Side-chain changes in a minibinder against a nucleotidyltransferase family protein

The surface covered by the binder was a mostly helical patch on a nucleotidyltransferase family protein from Gammaproteobacteria. Glutamates lay there among nonpolar side chains, with loops at the edges.

Target sequence: MNKQKLKHLIQQVPELIETAEVCQEVGLPNFYIAGGAITQIIWNSIDRKPFLAQVKDFDVVYFDRSNLVTEDEFKNRIGSLLSHSVDVDVKNQALIHERYSKKFGCSIQAYERVEQGIESWLSAFAIGFTLDSEGNIQLFTPYGLDDAFNMLIKPNKKAMTETNYNKMTDGYKDRWQKVQVLPWS

Starting binder, 64 residues: MTLEPHRESVERLLDLANKMFTKALTDPVSDGERAERLAHAQARYDRYLGWLREDYRGILAAAQ

Folding the sequences together gives this model.
Amino acid sequence: MNKQKLKHLIQQVPELIETAEVCQEVGLPNFYIAGGAITQIIWNSIDRKPFLAQVKDFDVVYFDRSNLVTEDEFKNRIGSLLSHSVDVDVKNQALIHERYSKKFGCSIQAYERVEQGIESWLSAFAIGFTLDSEGNIQLFTPYGLDDAFNMLIKPNKKAMTETNYNKMTDGYKDRWQKVQVLPWS
Amino acid sequence: MTLEPHRESVERLLDLANKMFTKALTDPVSDGERAERLAHAQARYDRYLGWLREDYRGILAAAQ
């Protein structure tokens, strides 16, 4: 039921459709449009707001160990083929462990698939879609859609710290008053 | 399930494809890149127009 609702929502957002088609056209390997923007579109739909109200960017994740085409090169190619005005951020999940190590001085294990990056997010935001070779919408919802559609944010204790959870969830209730943020414990 | 959107969304997609044509004609790019962008815009425009035509056929069939 919620998967069908999400597919219908995606079909109502031309900016998402254009972005997905361009990602496929440039050959972005193993990509998903995923994360906060998808959930914010669900919340805007529930609140009967414009779908893109307060949506600042789309997150596109992909997986390419070769990195022969860089993130910046893909981002530039995608941007040159988009007509809509929403910023699109492009992140190679094969590189995330290197960035984490440089930024925080500690190591995490390298991902083997794009889906592992999505699985590390809060259940309310671990939502993505891609297109198959026939142009059909394929959802990735490792924790289901109930938390997002119920406007519920809860911690992913296997993937983050309490400090990170509190930082990540700060401010959502101000923008979506019906959102409930569960405490860490 | 395909990307086929609601009729109102198809109209907005056609507007975006028209903006792509304008971008391709005005951006400072090579003749080769311009030709590729125009072909891409045309393919998207035709796809979206096809979706609009399928929706219109559904309306006519329902009116029978």

All structures and outcomes here came from computation, and none was measured in an experiment. Each mutant was made from and compared with the template, meaning the best design up to that point.

1. L3F and R47W replaced a binder leucine resting against target I17, E21, L131 and I137, and an arginine salt-bridged to target E21. Carrying both, the binder formed a weaker predicted interaction than the template. No reliable pose emerged; either added bulk or lost charge could have been responsible.

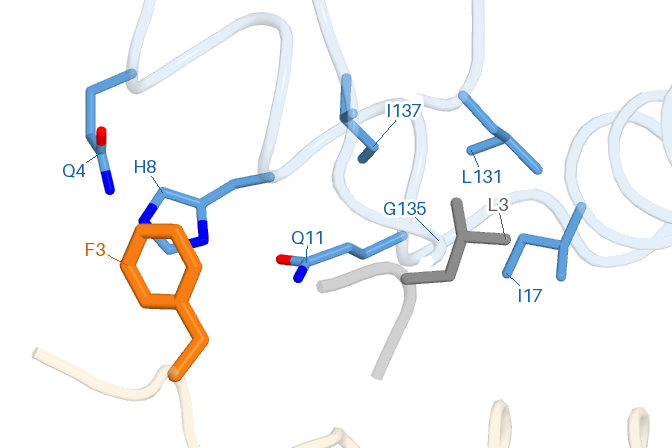
L3F laid onto the template's pose near target Q11, I17, L131 and I137, with the old side chain gray, the new one orange and target residues blue. The close-ups each come from a single predicted structure, whose polar contacts are dashed; some don't hold up in repeat predictions, and the text doesn't count them.

2. L16V shortened a leucine on the binder's first helix that touched target P14, E18, S83 and H84. With valine introduced, binding was predicted to weaken. The binder's placement was uncertain, but valine may have lacked the reach to cover this patch.

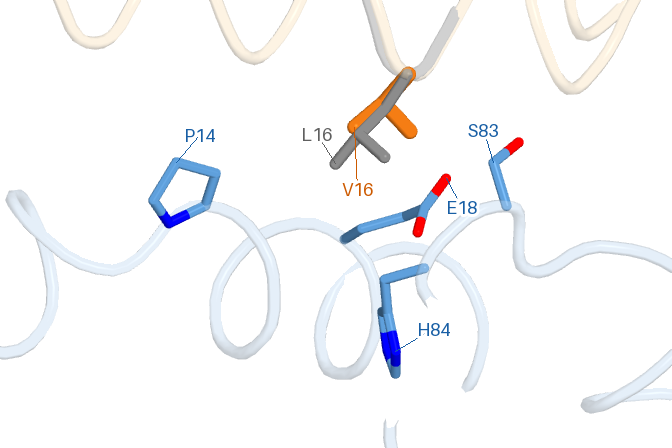
L16V laid onto the template's pose beside target P14, E18, S83 and H84.

3. L16P changed the same leucine, whose backbone also hydrogen-bonded to target S83. In the model, proline rendered the binder less sticky. There was no dependable pose; proline, lacking an amide hydrogen, probably disturbed the helix.

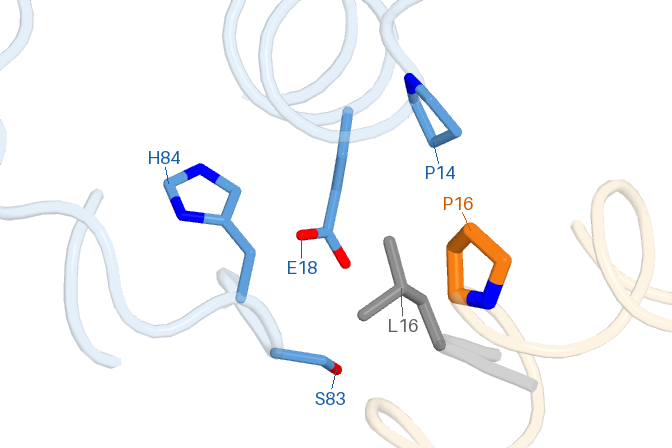
L16P overlaid on the template's pose with target P14, E18, S83 and H84.

4. Y48F removed the hydroxyl from a second-helix tyrosine that touched and hydrogen-bonded to target E21. Against the target, this mutant was predicted to perform far better, and it became the template. The pose shifted: F48 settled against target P14 and I17, binder L13 lost its packing there, and binder E8 reached target P50 and F51. Without its hydroxyl, the ring probably suited the nonpolar patch better.

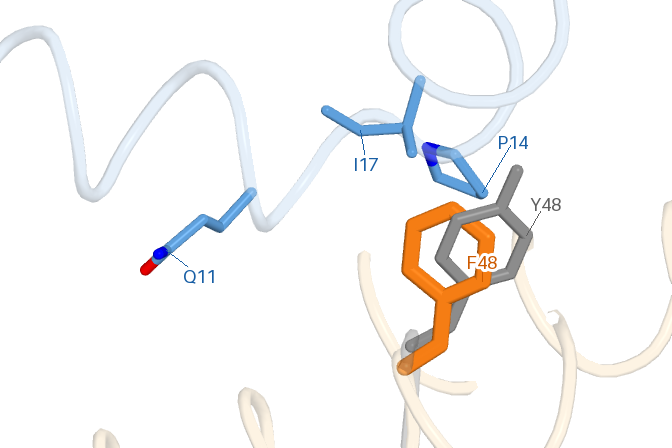
Y48F near target Q11, P14 and I17, with the old binder laid onto the new pose.

5. L16F put a ring in place of the leucine still contacting target P14, E18, S83 and H84. The mutant was a worse predicted binder than the template. F16 touched target P14, E15 and E18 but left S83 and H84, and binder E8 lost its contacts. The large nonpolar ring may have been ill suited to its acidic neighbours.

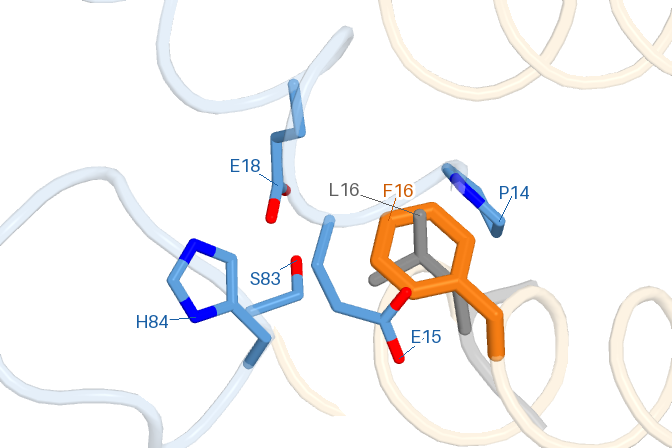
L16F among target P14, E15, E18, S83 and H84.

6. R44Y replaced a second-helix arginine that formed salt bridges with target E18, E21 and E25. The mutant was expected to bind far less tightly. It could not be placed reliably, perhaps because a bulky, neutral ring fitted poorly among the glutamates.

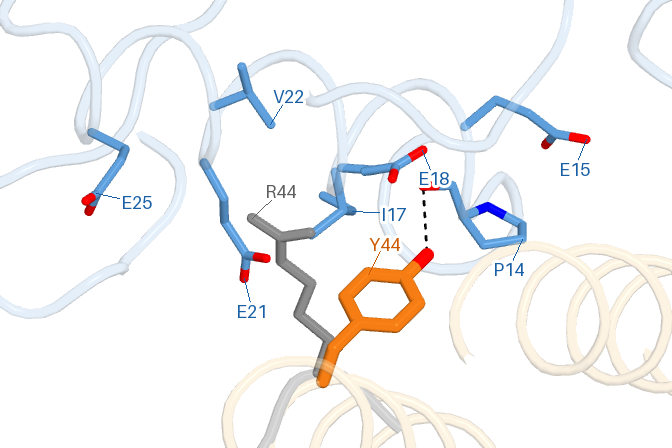
R44Y with target E18, E21, V22 and E25.

7. R12Q and R44F removed two binder arginines: R12 touched target P14 and L52 and paired with E15, while R44 bridged the same three glutamates. Carrying both mutations, the binder formed a far weaker computed interaction. No convincing pose resulted. A ring at 44 was again suspect, although its effect could not be separated from that of R12Q.

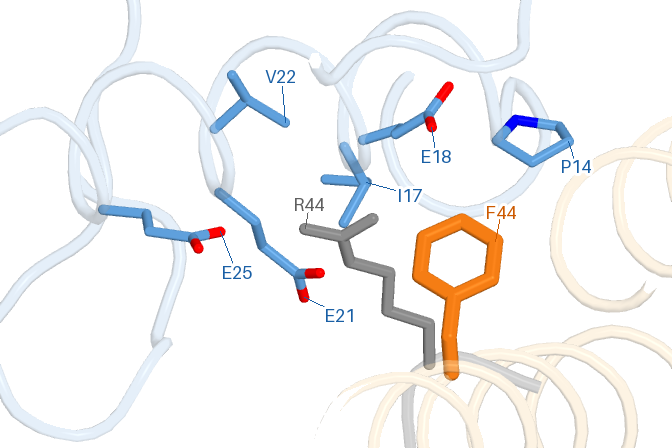
R44F with target E18, E21, V22 and E25.

8. R37P changed a second-helix arginine that only grazed target L81. Once proline was introduced, predicted binding weakened greatly. The complex was poorly defined, and with so little contact to lose, helix distortion seemed the likelier cause.

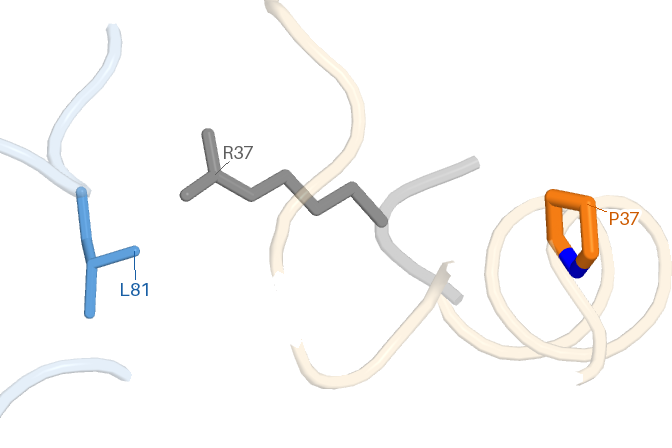
R37P laid onto the template's pose beside target L81.

9. F48Q exchanged the ring lying on target P14 and I17 for a polar amide. In the model, this rendered the binder far less sticky. No trustworthy pose was found. Together with the tyrosine comparison, this suggested that the patch preferred a wholly nonpolar partner.

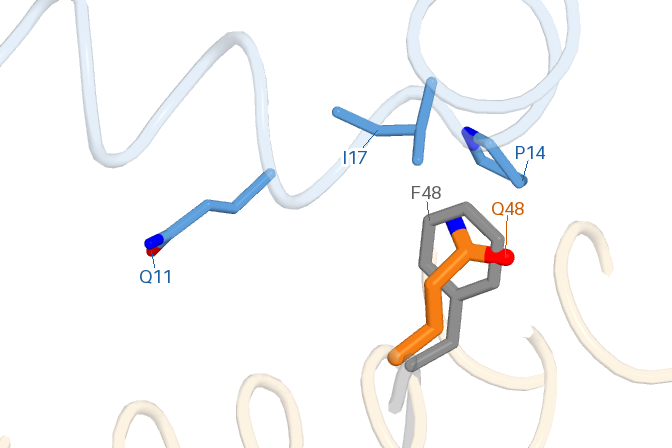
F48Q near target Q11, P14 and I17.

10. R37Q and H40A altered second-helix residues that lightly brushed target L81 and E25, respectively. This mutant was predicted to perform far worse than the template. Its pose was uncertain, and such faint contacts did not explain so large a loss.

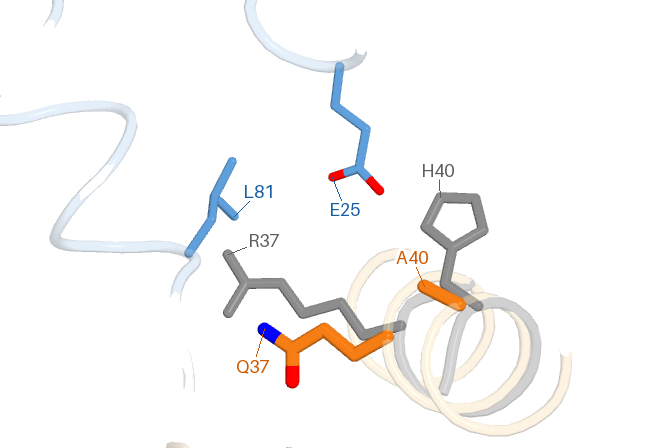
H40A and R37Q laid onto the template's pose near target E25 and L81.

11. E8R and L16R put two arginines into the first helix. E8 had touched target P50 and F51 and hydrogen-bonded to the F51 backbone; L16 had covered target P14, E18, S83 and H84. The mutant was a far worse predicted binder. It had no reliable placement, and neither mutation could be singled out from this comparison.

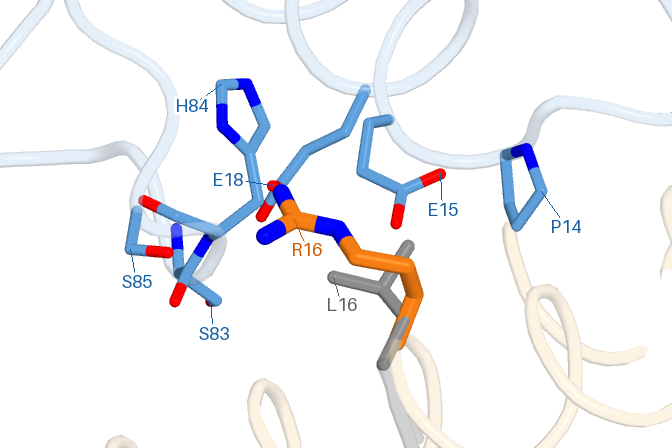
L16R overlaid on the template's pose with target P14, E15, E18, S83 and H84.

12. L13V and M20L changed a first-helix leucine scarcely reaching target P14 and a methionine resting on target S83. The mutant was expected to bind far less tightly. No clear pose emerged; either newly placed branch might have upset packing.

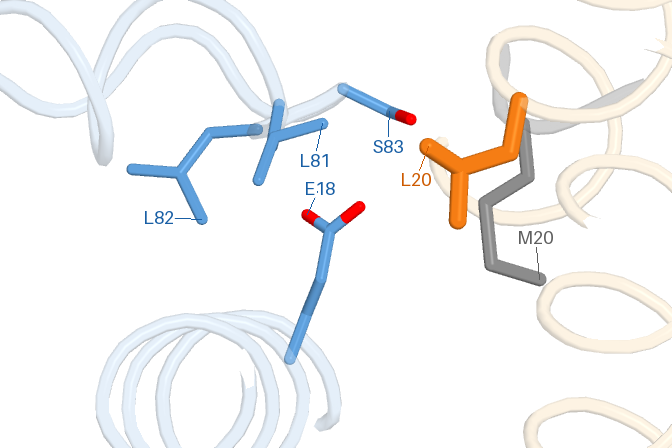
M20L laid onto the template's pose near target E18, L81, L82 and S83.

13. R47L replaced the second-helix arginine paired with target E21. Carrying leucine, the binder formed a weaker predicted interaction. L47 made only glancing contact with that glutamate, so the missing salt bridge probably explained the decline.

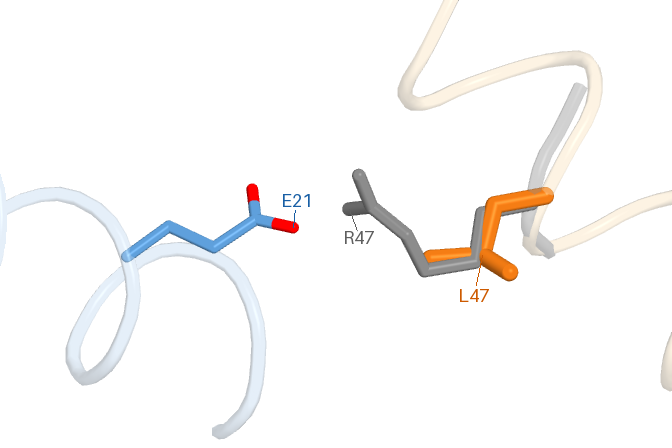
R47L beside target E21.

14. E8R, now alone, reversed the charge of the binder residue lying against target P50 and F51. With this arginine introduced, binding was predicted to weaken greatly. The pose was unresolved, but repulsion from nearby target R48 and K49 was a plausible cause.

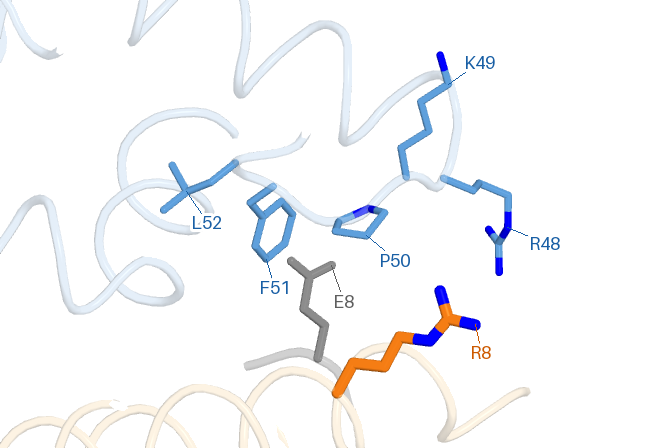
E8R near target R48, K49, P50, F51 and L52.

15. L13V, also alone, shortened the leucine that just grazed target P14. In the model, valine rendered the binder far stickier, and this mutant became the template. V13 nestled against target P14, perhaps because a smaller side chain allowed a closer fit. This implicated M20L, alone or in combination with valine, in the loss seen in mutant 12.

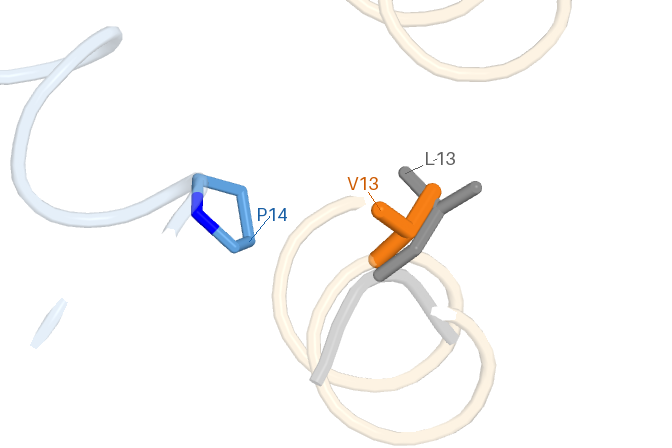
L13V beside target P14.

16. P5E and L16H changed a first-helix proline in marginal contact with target Q12 and F51, and the leucine on target P14, E18, S83 and H84. This mutant was predicted to perform better, and both mutations entered the template. E5 made no lasting target contact, whereas H16 touched target P14, E15, E18 and H84 and hydrogen-bonded to E18. Binder E8 lost its contacts, while binder R12 gained hydrogen bonds to target Q12 and packing against F51. The new polar bonds or a more regular helix may have helped, but neither mutation was tested alone.

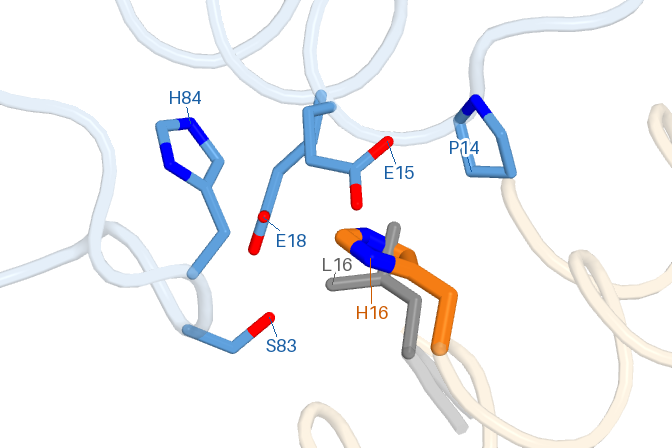
L16H among target P14, E15, E18, S83 and H84.

17. R44I put a branched nonpolar residue in place of the arginine bridging target E18, E21 and E25. The mutant was about as good a predicted binder as the template, which was kept. I44 rested on target E21, and binder M20, H40 and R47 gained contacts with target E18, E21 and G135, respectively. This extra packing may have offset the lost salt bridges.

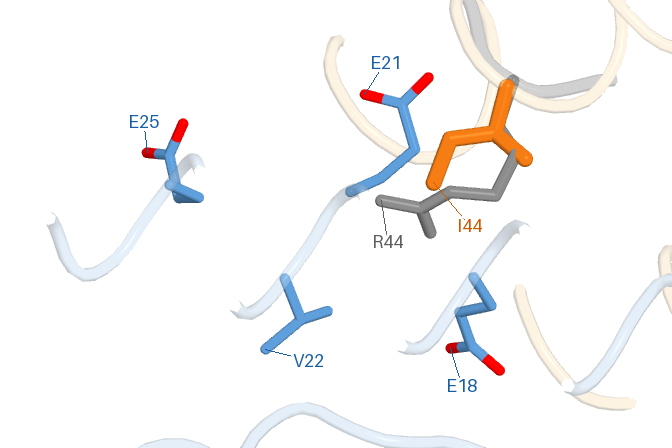
R44I with target E18, E21, V22 and E25.

The best design overall was mutant 16, which carried P5E, L13V, L16H and Y48F. Its interface was modelled with confidence, and its predicted binding was far better than that of the start.

Final sequence: MTLEEHRESVERVLDHANKMFTKALTDPVSDGERAERLAHAQARYDRFLGWLREDYRGILAAAQ

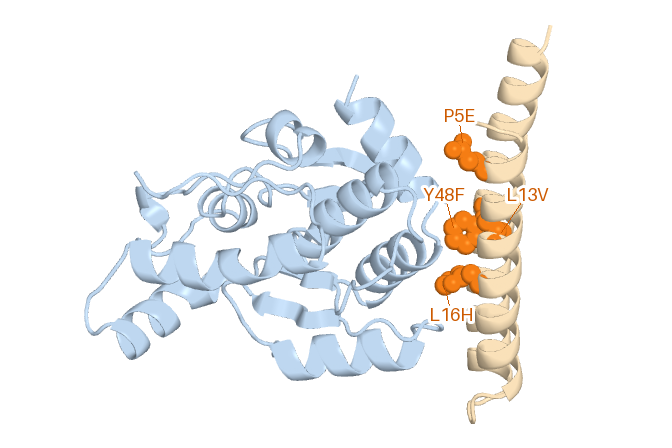
The final complex, with the target pale blue, the binder pale orange and side chains differing from the start as orange spheres.

Overall, the predictions favored nonpolar cover for target P14 and I17, with phenylalanine at binder position 48 and a compact valine at 13. Facing the target's glutamates, they favored arginine at 47 and, at least alongside E5, a hydrogen-bonding histidine at 16. Position 44 accepted either salt-bridging arginine or, in the last template, isoleucine. Binder R12, M20 and K23 extended the interface along the first helix, as did R37, H40, W51 and D55 along the second, although their individual side-chain needs were not established.

The predictions disfavored proline at binder positions 16 and 37, valine or phenylalanine at 16, arginine at 8, leucine at 47, polar groups at 48 and tyrosine at 44. Phenylalanine at 44 and leucine at 20 also looked best avoided, though each was tried only with a second mutation.